The target is a cyanobacterial Na+-translocating membrane potential-generating system MpsC domain-containing protein.

Target sequence: MNSSALPTRGQLERTLSQRVQAFYRTQLGHQPSRVQCYIADGKITIVLEDSITKPEQLLMENGQEQLAEKVRSDLDKALHPQLSTMIQEIVGIKVVDIFSDATFDTGRSGTIVVLEEAPQLRESQPKRSREENAGVSDE

Starting nanobody binder, numbered sequentially along the chain: QVQLVESGGGLVQAEGSLRLSCLVSGDLFNFNVMGWYRQAPGKQREFVARIFRSGSTDYADSVRGRFTISKDNSKKTLYLQMGSLQPEDTAVYYCRLFYPGEYWGQGTQVTVSS

A model of the two together, with the target as the first chain:
């Protein structure tokens, strides 16, 4: 069935999280400890925990914070084309823009992906309503 | 169930042309990103071209300007028009369907002789 073949938002978000985590492990040799992906309309928000690589960490430990920040920025820019390609294949919608930033204090990075349109999704089944039970009696 | 069946491969001389077809069974054709990948002997499978549901397209740099991806929704068929073929284009070409899910065809051999 056409609509039953579509993923729910949660299913797609979980797929994105798993693939993004593997992507960073493969590309940077460092796996984030957690990846959270959220889809809202035509945008995807990606939050990585523990995203700072060992070379960046070494620069920070040696007081070269500005260099570490530039390394992160340049790595993100270099990775954006490949990340965009992977995301397009997963969600089925062309990526039209992508931005990233990171905070070294907490080791988090965030990326916003702007899509050409919202992904097509199967709506999750609502939880059963108590209104049905309120109208039912053993009469 | 979704099935992908490629056809149109064969032997062609350098600078020649071929058109590959991929027939998609089922009702998922209109909801998916579709594409072509290829694999030469001893090499990893590589991206060639893709077309989005919107009609937008992407191409690998190595084929840009020589290959054209298109689809015909009424025939549930994806096409790859390959022009100016060179020996390095020799490979098994695979049709791939993305979202929802991931599906591959069995491949069609393209051999370009010098």
């Amino acid at each position: 069935m056409n609509s039953s073949a579509l993923p729910t938002r949660g299913q797609l978000e979980r797929t994105l999280s798993q693939r993004v985590q593997a992507f960073y492990r493969t590309q940077l040799g460092h796996q984030p400890s957690r990846v959270q992906c959220y889809i809202a309309d035509g945008k995807i928000t990606i939050v990585l925990e523990d995203s700072i690589t060992k070379p960046e960490q070494l620069l920070m430990e040696n007081g070269q914070e500005q260099l570490a920040e530039k390394v992160r920025s340049d790595l993100d820019k270099a990775l954006h084309p490949q990340l965009s390609t992977m995301i397009q294949e997963i969600v089925g919608i062309k990526v039209v823009d992508i931005f990233s930033d990171a905070t070294f204090d907490t080791g988090r990075s965030g990326t916003i992906v702007v899509l050409e349109e919202a992904p097509q999704l199967r709506e999750s089944q609502p939880k059963r309503s108590r209104e049905e039970n309120a109208g039912v009696s053993d009469e | 169930q979704v099935q992908l069946v490629e056809s149109g491969g064969g032997l062609v001389q350098a600078e020649g042309s071929l058109r590959l077809s991929c027939l998609v069974s089922g009702d998922l054709f209109n909801f998916n990103v579709m594409g072509w990948y290829r694999q030469a002997p001893g090499k990893q499978r590589e991206f060639v071209a893709r077309i989005f549901r919107s009609g937008s397209t992407d191409y690998a740099d190595s084929v840009r300007g020589r290959f054209t991806i298109s689809k015909d929704n009424s025939k549930k068929t994806l096409y790859l028009q390959m022009g100016s073929l060179q020996p390095e284009d020799t490979a098994v070409y695979y049709c791939r369907l993305f979202y929802p899910g991931e599906y591959w065809g069995q491949g069609t051999q393209v051999t370009v002789s010098s």

All structures and outcomes described here were computed, and none was measured.

The first step combined F31V in CDR1 with R53K in CDR2. F31 had grazed the target's N2, and R53 had rested against its Q120. The variant's affinity was estimated to be close to that of the starting design. It could not be placed reliably on the target, so its contacts were unknown, and neither edit was kept.

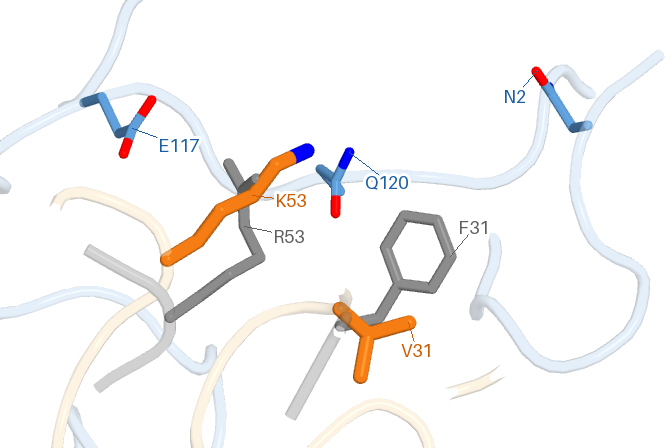
R53K and F31V with target residues N2, E117 and Q120, showing old side chains in gray, new ones in orange and the target's residues in blue. Throughout, dashed lines are the polar contacts of just the one model drawn; a bond that most other predictions lack is treated as absent in the text.

The next step paired F52S in CDR2 with P100G in CDR3. The F52 ring had lain against the target's Q88, I93 and K94, and P100 against its A5 and L6. In the prediction, this variant bound less strongly than the starting design. Its position was uncertain, but both edits removed nonpolar surface, and glycine may also have loosened the loop.

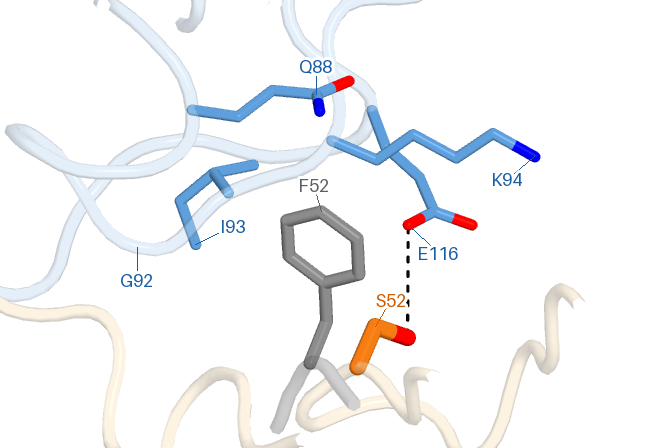
F52S with target residues Q88, G92, I93, K94 and E116.

F52S was then combined with Y99W in CDR3. Y99 had contacted the target's P7, V91 and G92 and hydrogen-bonded to the backbone of its Q120. Carrying these edits, the binder formed a weaker predicted interaction than the starting design. No dependable model of the complex emerged, and the larger tryptophan could not be judged apart from the loss of F52.

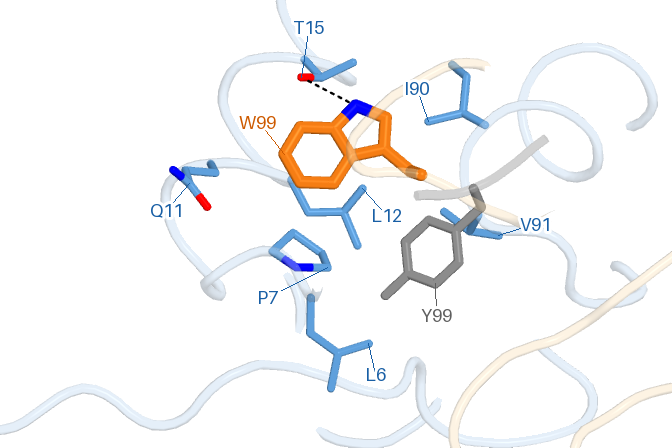
Y99W with target residues including L6, P7, L12, I90 and V91.

D27Y in CDR1 and S56N in CDR2 changed two peripheral residues. D27 had brushed the target's N2, and S56 its K94 and E116. With both swapped in, the nanobody ended up a weaker predicted binder than the starting design. Its placement was again unresolved, leaving no contacts to explain the result.

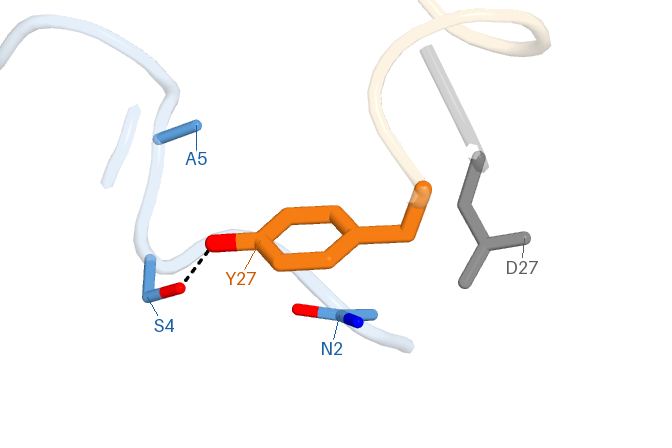
D27Y with target residues N2, S4 and A5.

S56N next accompanied F52V, which replaced the ring beside the target's Q88, I93 and K94 with a short, branched side chain. Affinity was estimated to be lower than that of the starting design, which remained the best design so far. The binding geometry was uncertain. All three variants lacking F52 had fared worse, suggesting that its broad face mattered, although each carried a second edit.

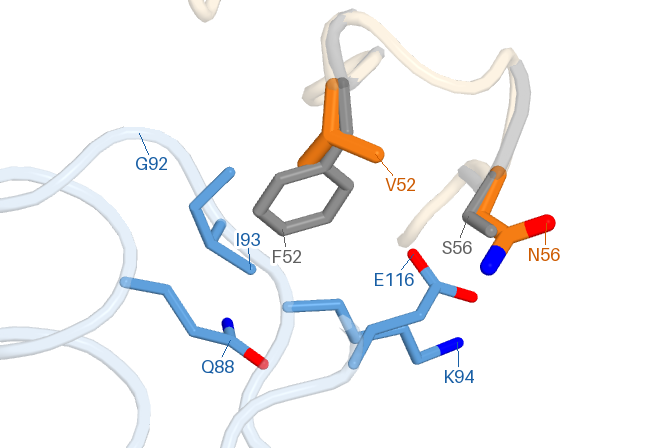
F52V and S56N, with the variant laid onto the earlier design's pose, beside target residues Q88, I93, K94 and E116.

The following step made a single edit in CDR3, F98S, where the phenyl ring had pressed against the target's E89. This variant was predicted to bind far more strongly and became the best design so far. S98 made no persistent contact, while the backbone of the binder's T57 gained a hydrogen bond to the target's K94. A bulky, nonpolar ring is a poor neighbor for a carboxylate, and removing it probably relieved crowding and let the binder settle differently.

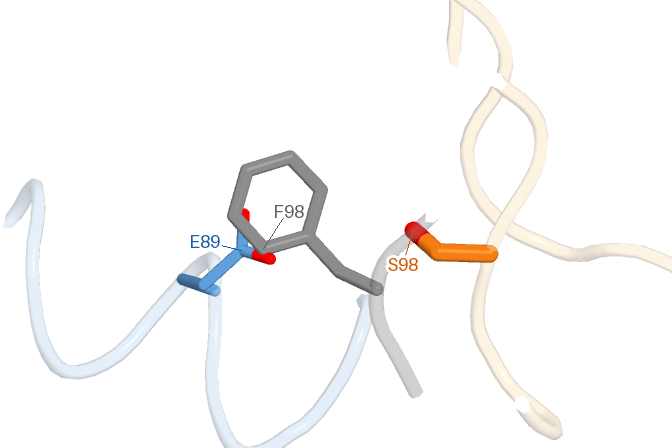
F98S with target residue E89.

On that background, F31V and V33L were made together in CDR1. F31 now had no lasting contact, and V33 lay against the target's G92. With this pair, the modelled interaction was stronger than that of the best design so far, and both edits were carried forward. V31 reached the target's Q120, while the longer L33 spanned its E89 and G92. The binder's S98 gained a hydrogen bond to E89, and its R53 traded a hydrogen bond to Q120 for packing. The T57 bond and a contact between the binder's F52 and G92 disappeared. A closer fit may have outweighed these losses, though neither edit could be credited alone.

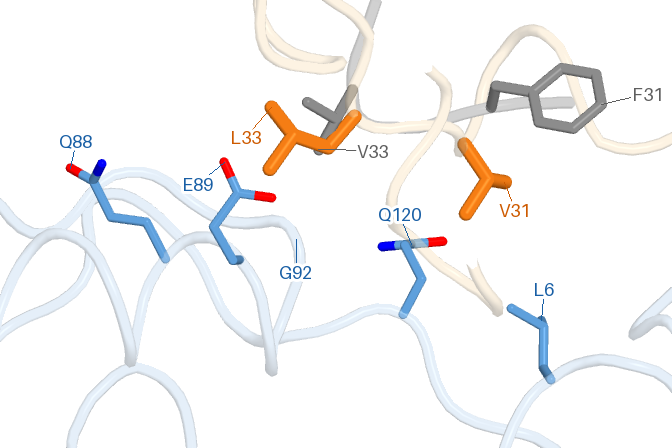
V33L and F31V with target residues L6, Q88, E89, G92 and Q120.

D58W changed a CDR2 aspartate that had formed a salt bridge with the target's K94. The swap left a far weaker predicted binder than the best design so far. W58 only skimmed the target's T85, and the binder also lost the V31 contact with Q120 and the S98 bond to E89. The likely cause was exchanging a complementary charge for bulk that found little to rest on.

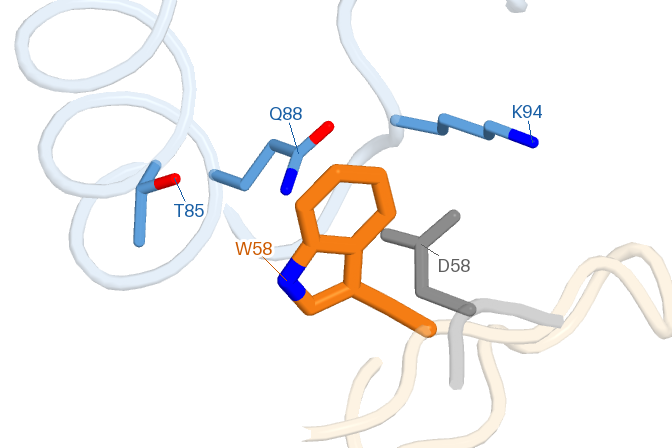
D58W with target residues T85, Q88 and K94.

P100I and G101D then altered neighbors in CDR3. P100 had sat against the target's L6, while G101 had no regular partner. The variant's affinity was estimated to be lower than that of the best design so far. I100 lay against the target's P7 and L12 and formed a backbone hydrogen bond with its I90, while D101 stayed unengaged. Despite new contacts elsewhere, the binder's R50 lost its salt bridge to the target's E89, and S98 shifted its bond to that residue's backbone. The rearrangement seemed to cost more than it gained.

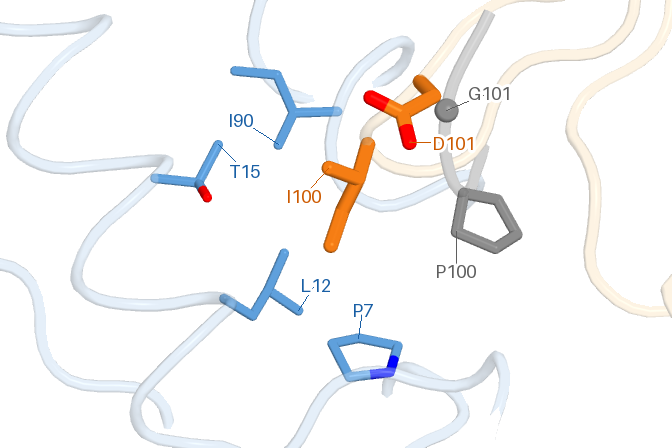
P100I and G101D, with the old binder laid onto the new pose, beside target residues P7, L12, T15 and I90.

P100I was next made alone, again replacing the proline beside the target's L6. It appeared from the prediction to bind far less strongly than the best design so far. I100 touched the target's A5, L6 and P7, so lost contact did not explain the decline. Proline restricts the backbone, and it may have held CDR3 in a shape that isoleucine could not maintain.

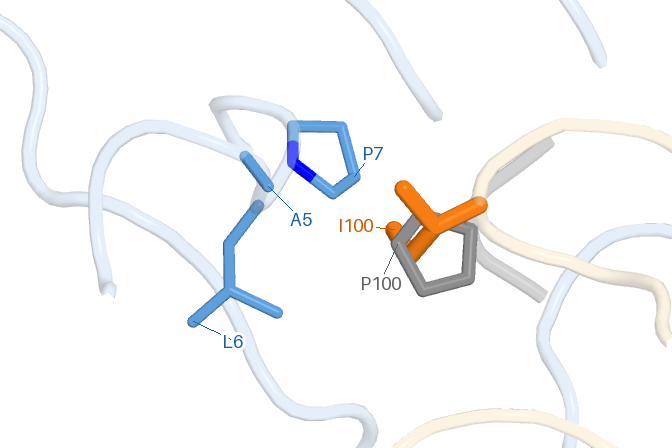
P100I with target residues A5, L6 and P7.

S54Y and S56R replaced two CDR2 serines that had each hydrogen-bonded to the target's E116. Carrying both, the binder formed a far weaker computed interaction than the best design so far. It had no trustworthy placement. Although arginine can pair with glutamate, one or both larger side chains may have been unable to fit where the small hydroxyls had.

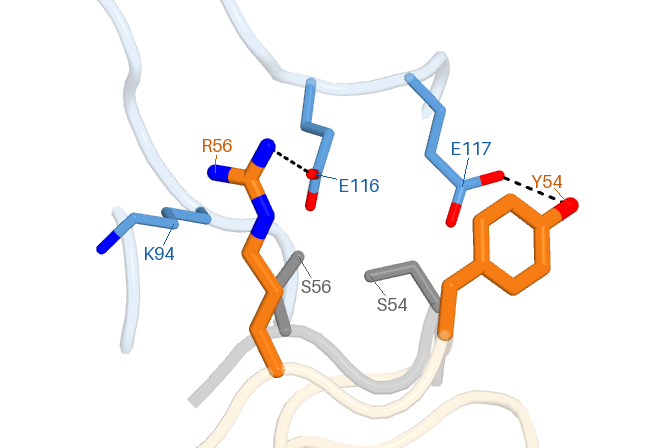
S56R and S54Y with target residues K94, E116 and E117.

Another step joined L33S with P100L. L33 had covered the target's E89 and G92, and P100 had met its L6. The nanobody ended up a far weaker predicted binder than the best design so far. S33 stayed against G92 and formed a backbone hydrogen bond with it, while L100 reached the target's P7, L12 and T15. The binder gained hydrogen bonds through D27 and Y37, but its S98 lost the bond to E89, and its Y99 lost contact with G92 and the bond to Q120. Either edit could have unsettled CDR3.

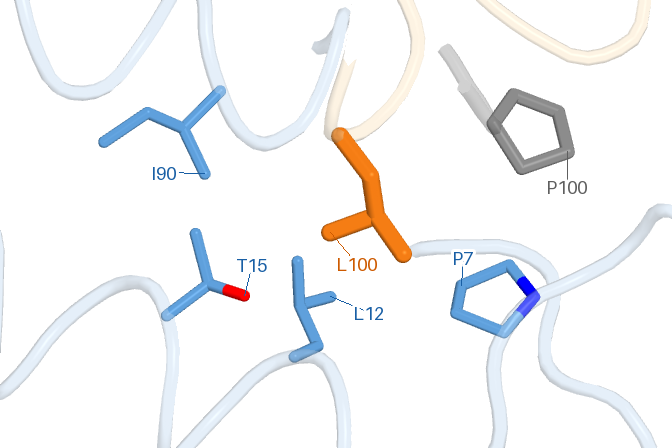
P100L, with the old binder laid onto the new pose, beside target residues P7, L12, T15 and I90.

P100G, now on its own, removed the ring that had lain against the target's L6. Estimated affinity was far below that of the best design so far. G100 made only glancing contact with the target's A5 and P7. The binder's Y37 gained a hydrogen bond to E89, but its S98 lost one, and its Y99 left the target's I90. With both larger and smaller replacements faring poorly, proline's rigidity was the likeliest common factor.

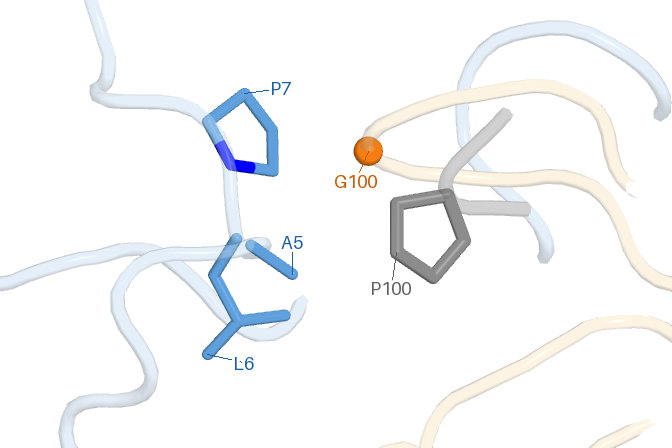
P100G with target residues A5, L6 and P7.

S98H changed the serine that had hydrogen-bonded to the target's E89. In the model, this variant bound less strongly than the best design so far. H98 leaned on E89 and bonded to its backbone, while the binder's V31 lost touch with the target's Q120. As with phenylalanine, a ring here seemed to crowd the glutamate.

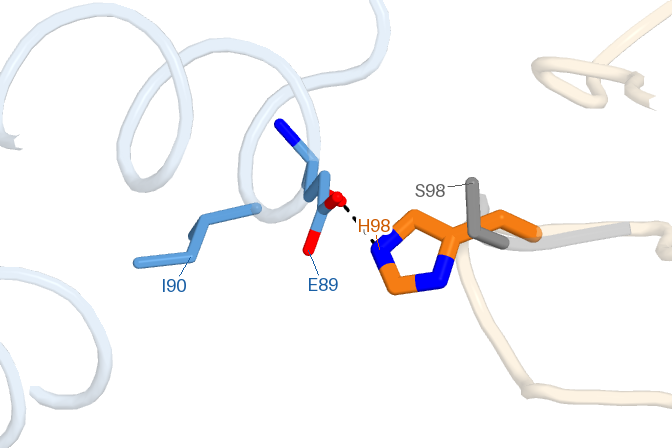
S98H with target residues E89 and I90.

N32A in CDR1 was paired with Y99F in CDR3. N32 had made no consistent contact, whereas Y99 had touched the target's P7, L12, I90, V91 and G92 and bonded to the backbone of its Q120. With these edits, the predicted interaction was stronger than that of the best design so far, and both were kept. A32 also lacked a partner. F99 lay against the target's L6, P7, V91 and G92, and the binder's D27 gained contact with its M1. The largely nonpolar patch may have suited a ring without a hydroxyl, although an indirect effect of N32A was also possible.

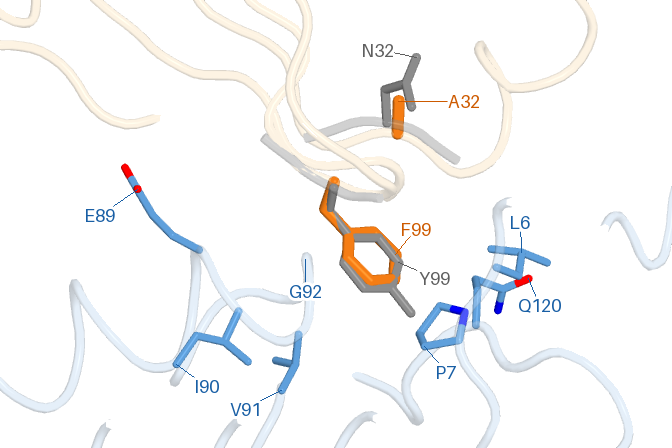
Y99F and N32A with target residues including L6, P7, V91, G92 and Q120.

That variant was the best overall. It carried F31V, N32A, V33L, F98S and Y99F, had a confidently modelled interface, and was predicted to bind far more strongly than the starting design.

Final sequence: QVQLVESGGGLVQAEGSLRLSCLVSGDLFNVALMGWYRQAPGKQREFVARIFRSGSTDYADSVRGRFTISKDNSKKTLYLQMGSLQPEDTAVYYCRLSFPGEYWGQGTQVTVSS

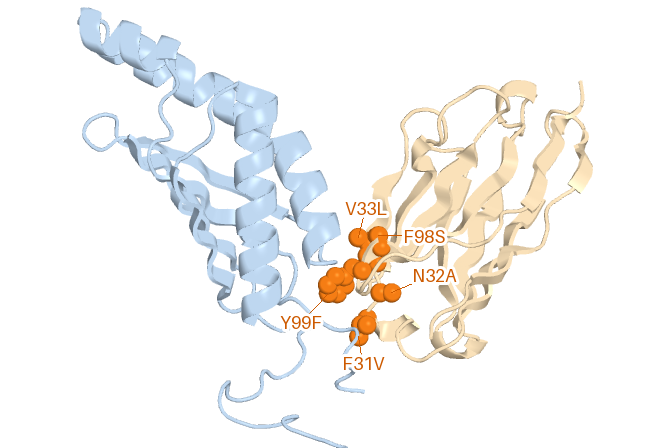
The whole final complex, with the target in pale blue, the binder in pale orange and side chains that differ from the start as orange spheres.

The predictions favored a binder that matched the target's charges: R50 and R96 against the target's E89, D58 against its K94, and R53 against its E117. Beside the target's E116, they favored the small hydroxyls of S54 and S56. Nonpolar contact came from the binder's F52 over the target's Q88, I93 and K94, and its F99 over L6, P7, V91 and G92. The binder's V31 and L33, favored as a pair, added contact with the target's Q120, E89 and G92.

The clearest preferences in the binder were a small serine at 98, an acidic residue rather than tryptophan at 58, and proline at 100. The predictions argued against rings at 98, enlarging both CDR2 serines and, less certainly, shrinking F52. Added contacts alone did not bring better predicted binding, and the one large gain came from making a side chain smaller.